# A nanobody against a Porphyromonas DUF5105 domain-containing protein

Target sequence: MLIGLLLATLTSCGGKDPKEVAEEAVKAELNGDLEQFYDLLTQEDKDAMTLENFKHFYTIPDELADAIELIPEVKESIKVDKFTSSVNGETATVTYFIYLPDLEKIGNLSLEDAKTILSMKSHRLKDLPEEIQNKIKESVKKDGVPTRSYDRSLKLKREGDEWRVFLDLANQVNSRMVKSVYVQNN

Starting nanobody: QVQLQESGGGLVQPGGSLRLSCAASGFIYSSPVESWVRQAPGEGREWVSFIDTRDGKTYYADSVKGRFTIARDNVKNTLYLLMDSLKSDDTAVYYCAKDGLDENAQPKLYWGQGTQVTVSS

The site centred on the target's helical H56 and F57 and the stretch from T59 to L64 that follows them. The binder's CDR2 lay against H56 and its neighbours, while CDR1 extended to a hydrophobic patch around target P61, L64 and L103. CDR3 met a target strand carrying Y150, R152 and S153.

Numbering is sequential along each chain rather than by an antibody scheme, and residues belong to the binder unless marked as the target's. All structures and effects on binding were computed predictions, not measurements.

## Step 1: A to W at position 105

With this replacement, predicted binding was greatly reduced, and the starting sequence remained the working design. A105 had rested against target Y150, its backbone hydrogen-bonded to target R152. The variant could not be placed reliably, perhaps because an indole needs more room than this close approach allows.

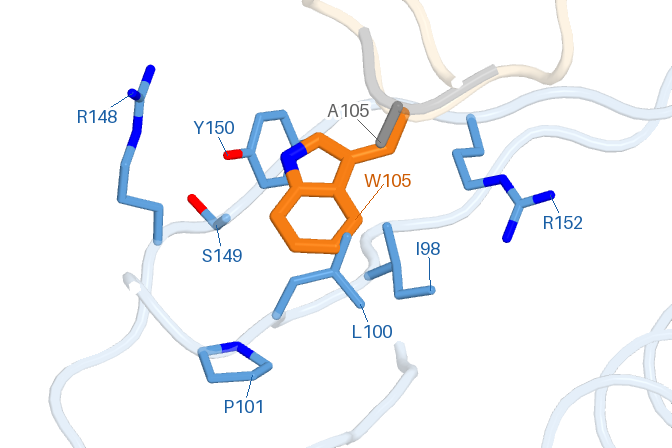
A to W at position 105 near target Y150 and R152, overlaid on the earlier pose, with the old side chain gray, the new orange and the target blue. Dashes in these pictures mark polar contacts in a single prediction; the discussion ignores those that don't recur across predictions.

## Step 2: I to L at position 28, F to N at position 50

With these replacements, the binder was predicted to hold the target far less firmly, and both were dropped. I28 had only grazed the target, whereas F50 had packed against target H56 and F57. No dependable pose emerged. Exchanging that ring for a small polar amide seems the likelier cause, although neither change was tried alone.

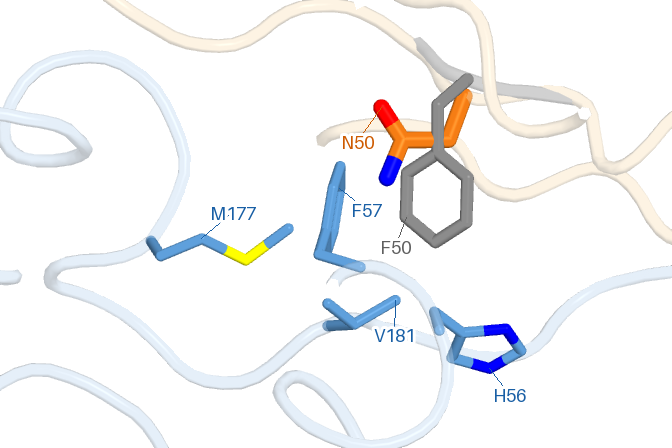
F to N at position 50, overlaid on the earlier pose beside target H56 and F57.

## Step 3: Y to L at position 29, P to Q at position 32

When this pair entered the working design, predicted binding declined, so it was not kept. Y29 had covered target P61, L64 and L103 and hydrogen-bonded to the backbone of target P101, while P32 had touched target T59. The new pose was uncertain. Losing either the aromatic surface or proline's rigidity could have mattered.

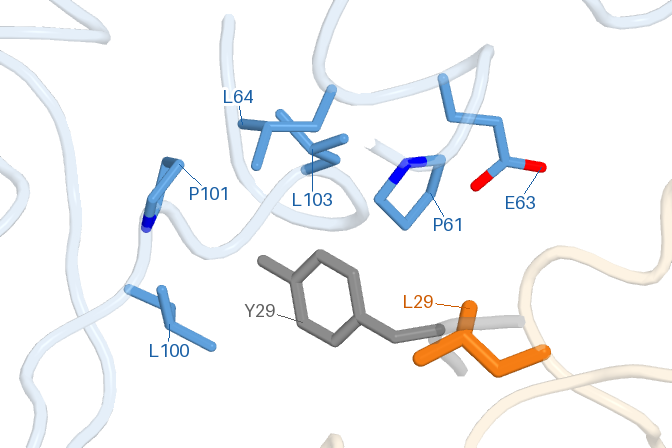
Y to L at position 29 among target P61, L64, P101 and L103.

## Step 4: R to D at position 54, L to I at position 109

With both applied, binding was presumably much weaker, and the working design stood. R54 had packed against and hydrogen-bonded to target T59; L109 had merely brushed target Q172. The variant had no trustworthy placement. A short carboxylate might fail to reach target T59 and be repelled by target D62, but its effect was not isolated.

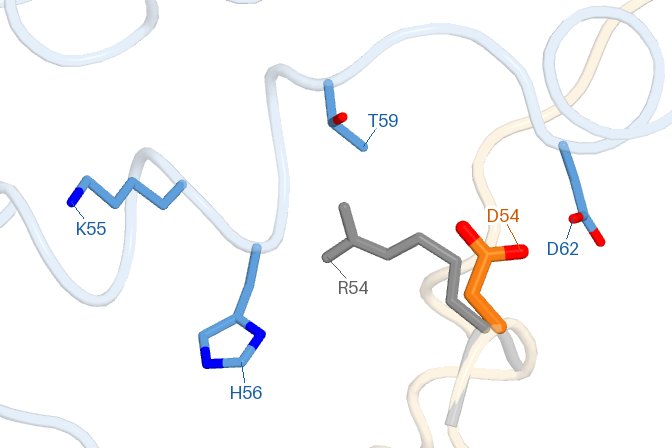
R to D at position 54, overlaid on the earlier pose near target T59 and D62.

## Step 5: F to W at position 50

With tryptophan here, the modelled binder held the target more firmly and became the working design. W50 lay against target H56 and F57, as F50 had. Nearby, K57 gained a salt bridge to target E52 and contact with target H56, which Y59 released. The broader ring probably suited this aromatic surface better, though the neighbouring adjustments may have contributed.

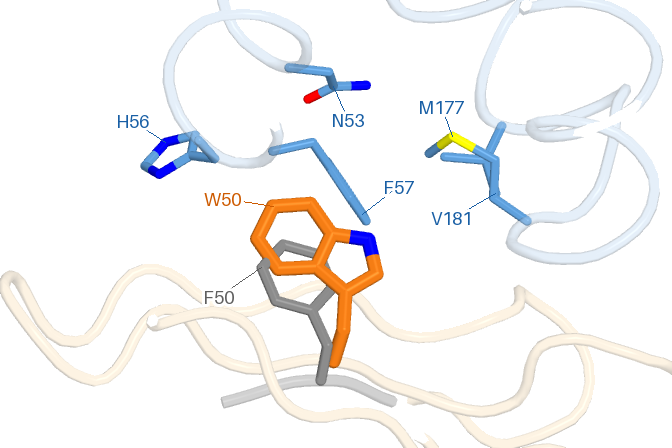
F to W at position 50 beside target H56, F57 and V181.

## Step 6: P to A at position 32

When alanine was introduced, computed binding declined, and proline stayed. P32 had nestled against target T59 and D62, but A32 scarcely reached the latter. D99 also lost its salt bridge to target R176, although W47 gained contact with target V173. Proline plausibly both filled space and held CDR1 in shape.

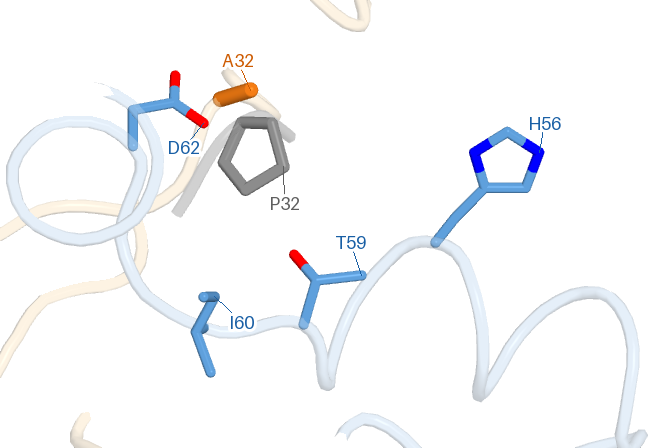
P to A at position 32 near target T59 and D62.

## Step 7: Y to F at position 29, K to T at position 57, D to N at position 99

With all three applied, predicted binding was enhanced, and they were carried forward. F29 stayed on the hydrophobic patch, without tyrosine's hydrogen bond or its contact with target L100. T57 still touched target H56. The salt bridges from positions 57 and 99 vanished, the pose shifted, and L109 settled against target Q172. Those polar links were evidently dispensable, but the contacts do not clearly explain the gain.

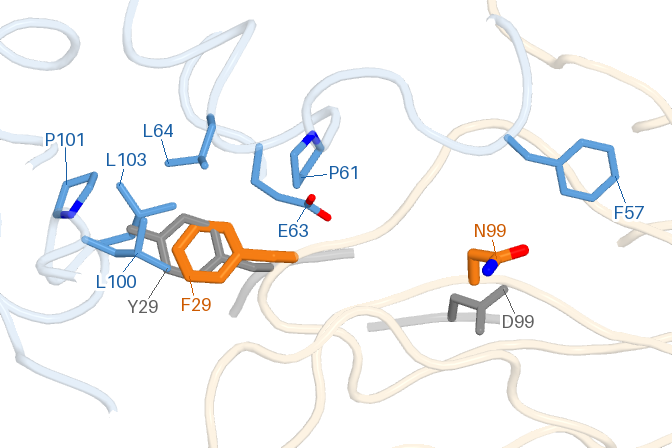
Y to F at position 29 and D to N at position 99, with target F57, P61, L64 and L103.

## Step 8: N to W at position 104

With this replacement, the binder was expected to grip far less firmly, so asparagine remained. N104 had only skimmed target Y150, D151 and R152, and the variant found no convincing pose. As at position 105, the loop may have had no room for bulk beside the strand.

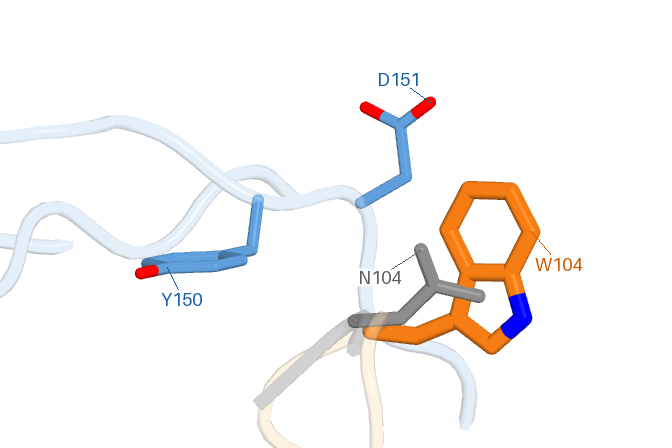
N to W at position 104 near target Y150 and D151.

## Step 9: S to D at position 30, D to Q at position 55, L to T at position 101

When these were introduced, predicted binding fell sharply, and none was retained. S30 had hydrogen-bonded to target D62 and E63, whereas D30 put a negative charge beside target D62. T101 gave up leucine's contact with target P61, and position 55 stayed peripheral. In the shifted pose, F29 left the hydrophobic patch. Charge repulsion and lost packing are both plausible causes.

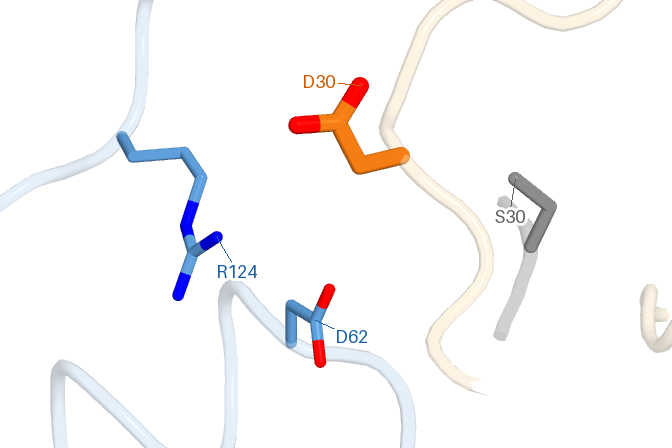
S to D at position 30 near target D62 and R124, with the old binder overlaid on the new pose.

## Step 10: I to K at position 28, N to V at position 99, K to I at position 108

With this set applied, binding was presumably reduced, and the working design was unchanged. Each new residue made closer contact than its predecessor: K28 with target V183 to N185, V99 with target F57, and I108 with target V173. However, the pose moved, breaking hydrogen bonds from S30 to target E63 and from D52 to target H56. The added packing apparently did not compensate.

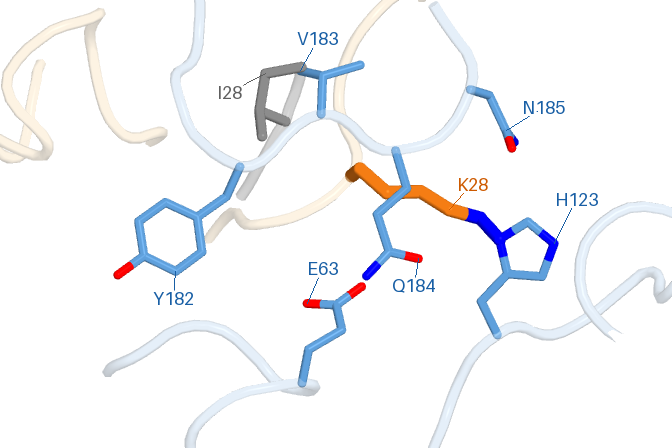
I to K at position 28 near target V183, Q184 and N185, with the old binder overlaid on the new pose.

## Step 11: S to V at position 31, V to F at position 33

With this pair, the binder was predicted to hold on more firmly, and both joined the working design. V31 packed against target P61, where serine had offered little contact. F33 kept valine's partners, target H56 and F57. N99 gained packing and a hydrogen bond to the backbone at target F57, while W47 and W50 lost contact with that residue. More nonpolar surface in CDR1 probably helped, though the credit cannot be divided.

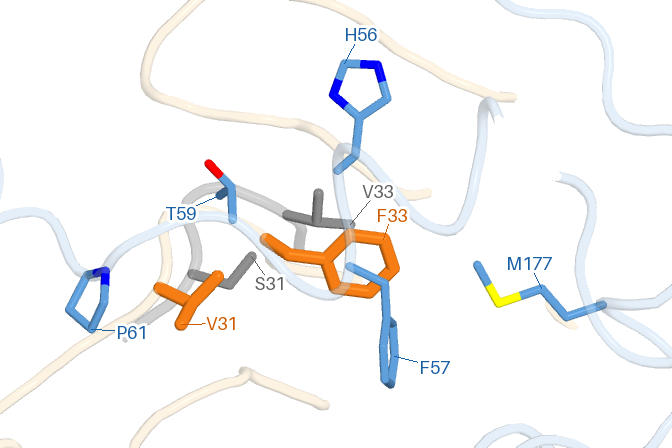
S to V at position 31 and V to F at position 33, with target H56, F57 and P61.

## Step 12: F to M at position 29, F to L at position 33, R to L at position 54

When these entered the working design, computed binding declined steeply, and they were discarded. They removed the rings facing the hydrophobic patch and target H56 and F57. They also removed R54, which had hydrogen-bonded to target T59 and I60 and formed a salt bridge with target D62. No reliable pose remained, and any of these losses could have been responsible.

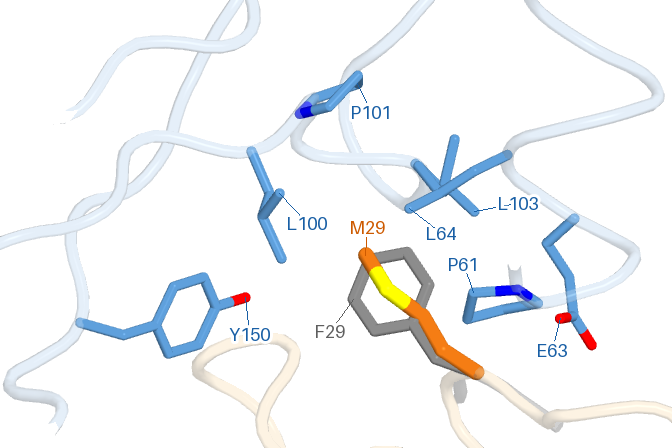
F to M at position 29, overlaid on the earlier pose among target P61, L64, L100 and L103.

## Step 13: F to V at position 33, T to A at position 58, P to R at position 107

With these applied, modelled binding was reduced, so none was adopted. V33 still met target H56 and F57, and the backbone of A58 hydrogen-bonded to target S180. R107 kept proline's contact with target Y58 while adding hydrogen bonds and a salt bridge to target E29. Yet the pose shifted and V31 left target P61. Lost aromatic bulk or loop rigidity may have outweighed the polar gains.

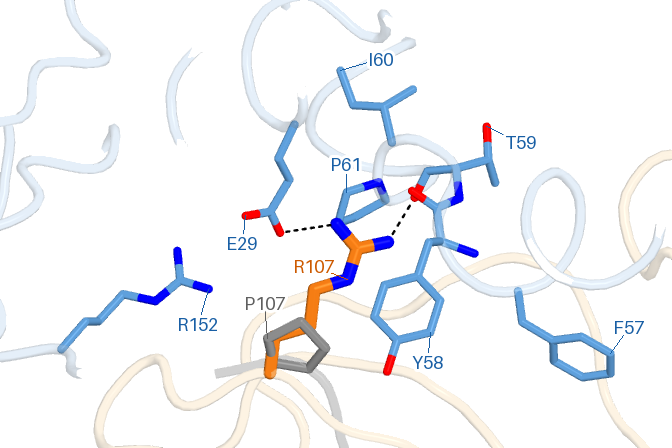
P to R at position 107 near target E29, Y58 and T59.

## Step 14: D to N at position 52

With asparagine, the binder was predicted to hold the target about as firmly, and the working design kept aspartate. Both side chains packed against target H56 and hydrogen-bonded to it, suggesting that shape and hydrogen bonding mattered more here than charge.

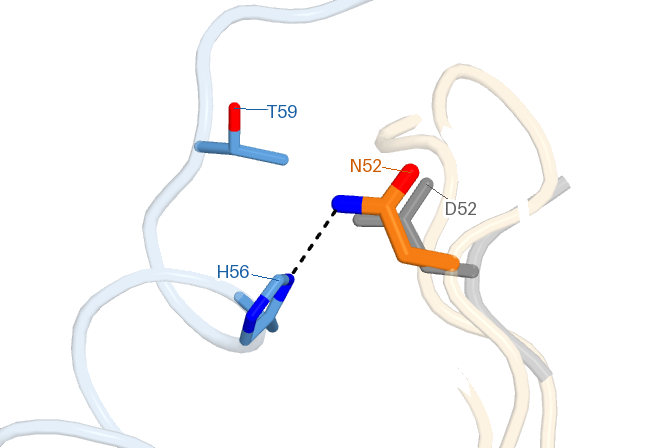
D to N at position 52 beside target H56 and T59.

## Step 15: N to Y at position 99, L to W at position 101, E to F at position 103

When these aromatics were introduced, predicted binding dropped greatly, and they were set aside. N99 had engaged target F57, L101 had lain on target P61, and E103 had hardly reached target Y150. The variant could not be positioned with confidence. Together, the large rings may have crowded the interface or reshaped CDR3.

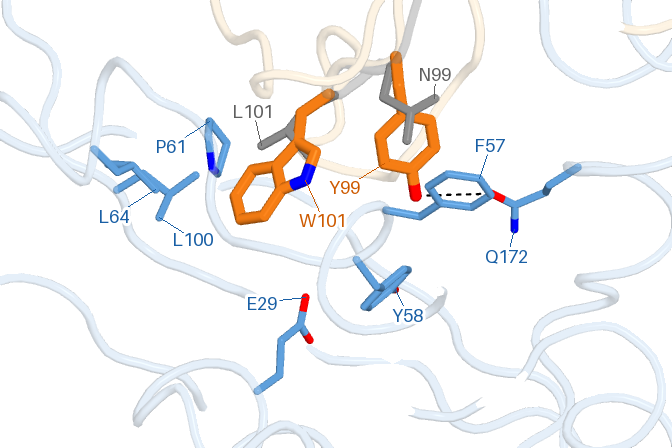
N to Y at position 99 and L to W at position 101, overlaid on the earlier pose near target F57, Y58 and P61.

## The resulting design

The best design combined the replacements from steps 5, 7 and 11, giving F29, V31, F33, W50, T57 and N99. It had a confidently modelled interface and was predicted to bind far better than the start.

Final sequence: QVQLQESGGGLVQPGGSLRLSCAASGFIFSVPFESWVRQAPGEGREWVSWIDTRDGTTYYADSVKGRFTIARDNVKNTLYLLMDSLKSDDTAVYYCAKNGLDENAQPKLYWGQGTQVTVSS

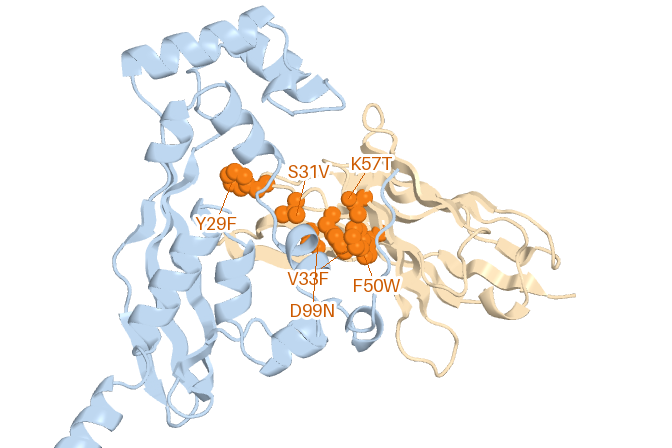
The final complex, with the target pale blue, the binder pale orange and the changed side chains as orange spheres.

## What this target wants

The predictions favor aromatic residues at two places: F29 on the target's P61, L64, L100 and L103, and F33 with W50 around target H56 and F57. V31 and L101 add nonpolar cover over target P61. Single replacements support tryptophan at 50 and proline at 32, while most other preferences are inferred from grouped changes.

Around this core, they favor polar partners: S30 for target D62 and E63, aspartate or asparagine at 52 for target H56, R54 for target T59 and D62, and N99 for the backbone of target F57. A105 and Q106 hydrogen-bond along the target strand.

They disfavor tryptophan at 104 or 105 and, less certainly, clustered aromatics elsewhere in CDR3, acidic residues near target D62, and removal of the rings at 29, 33 or 50. New contacts brought no predicted benefit in the variants that moved S30, V31 or D52 off their partners.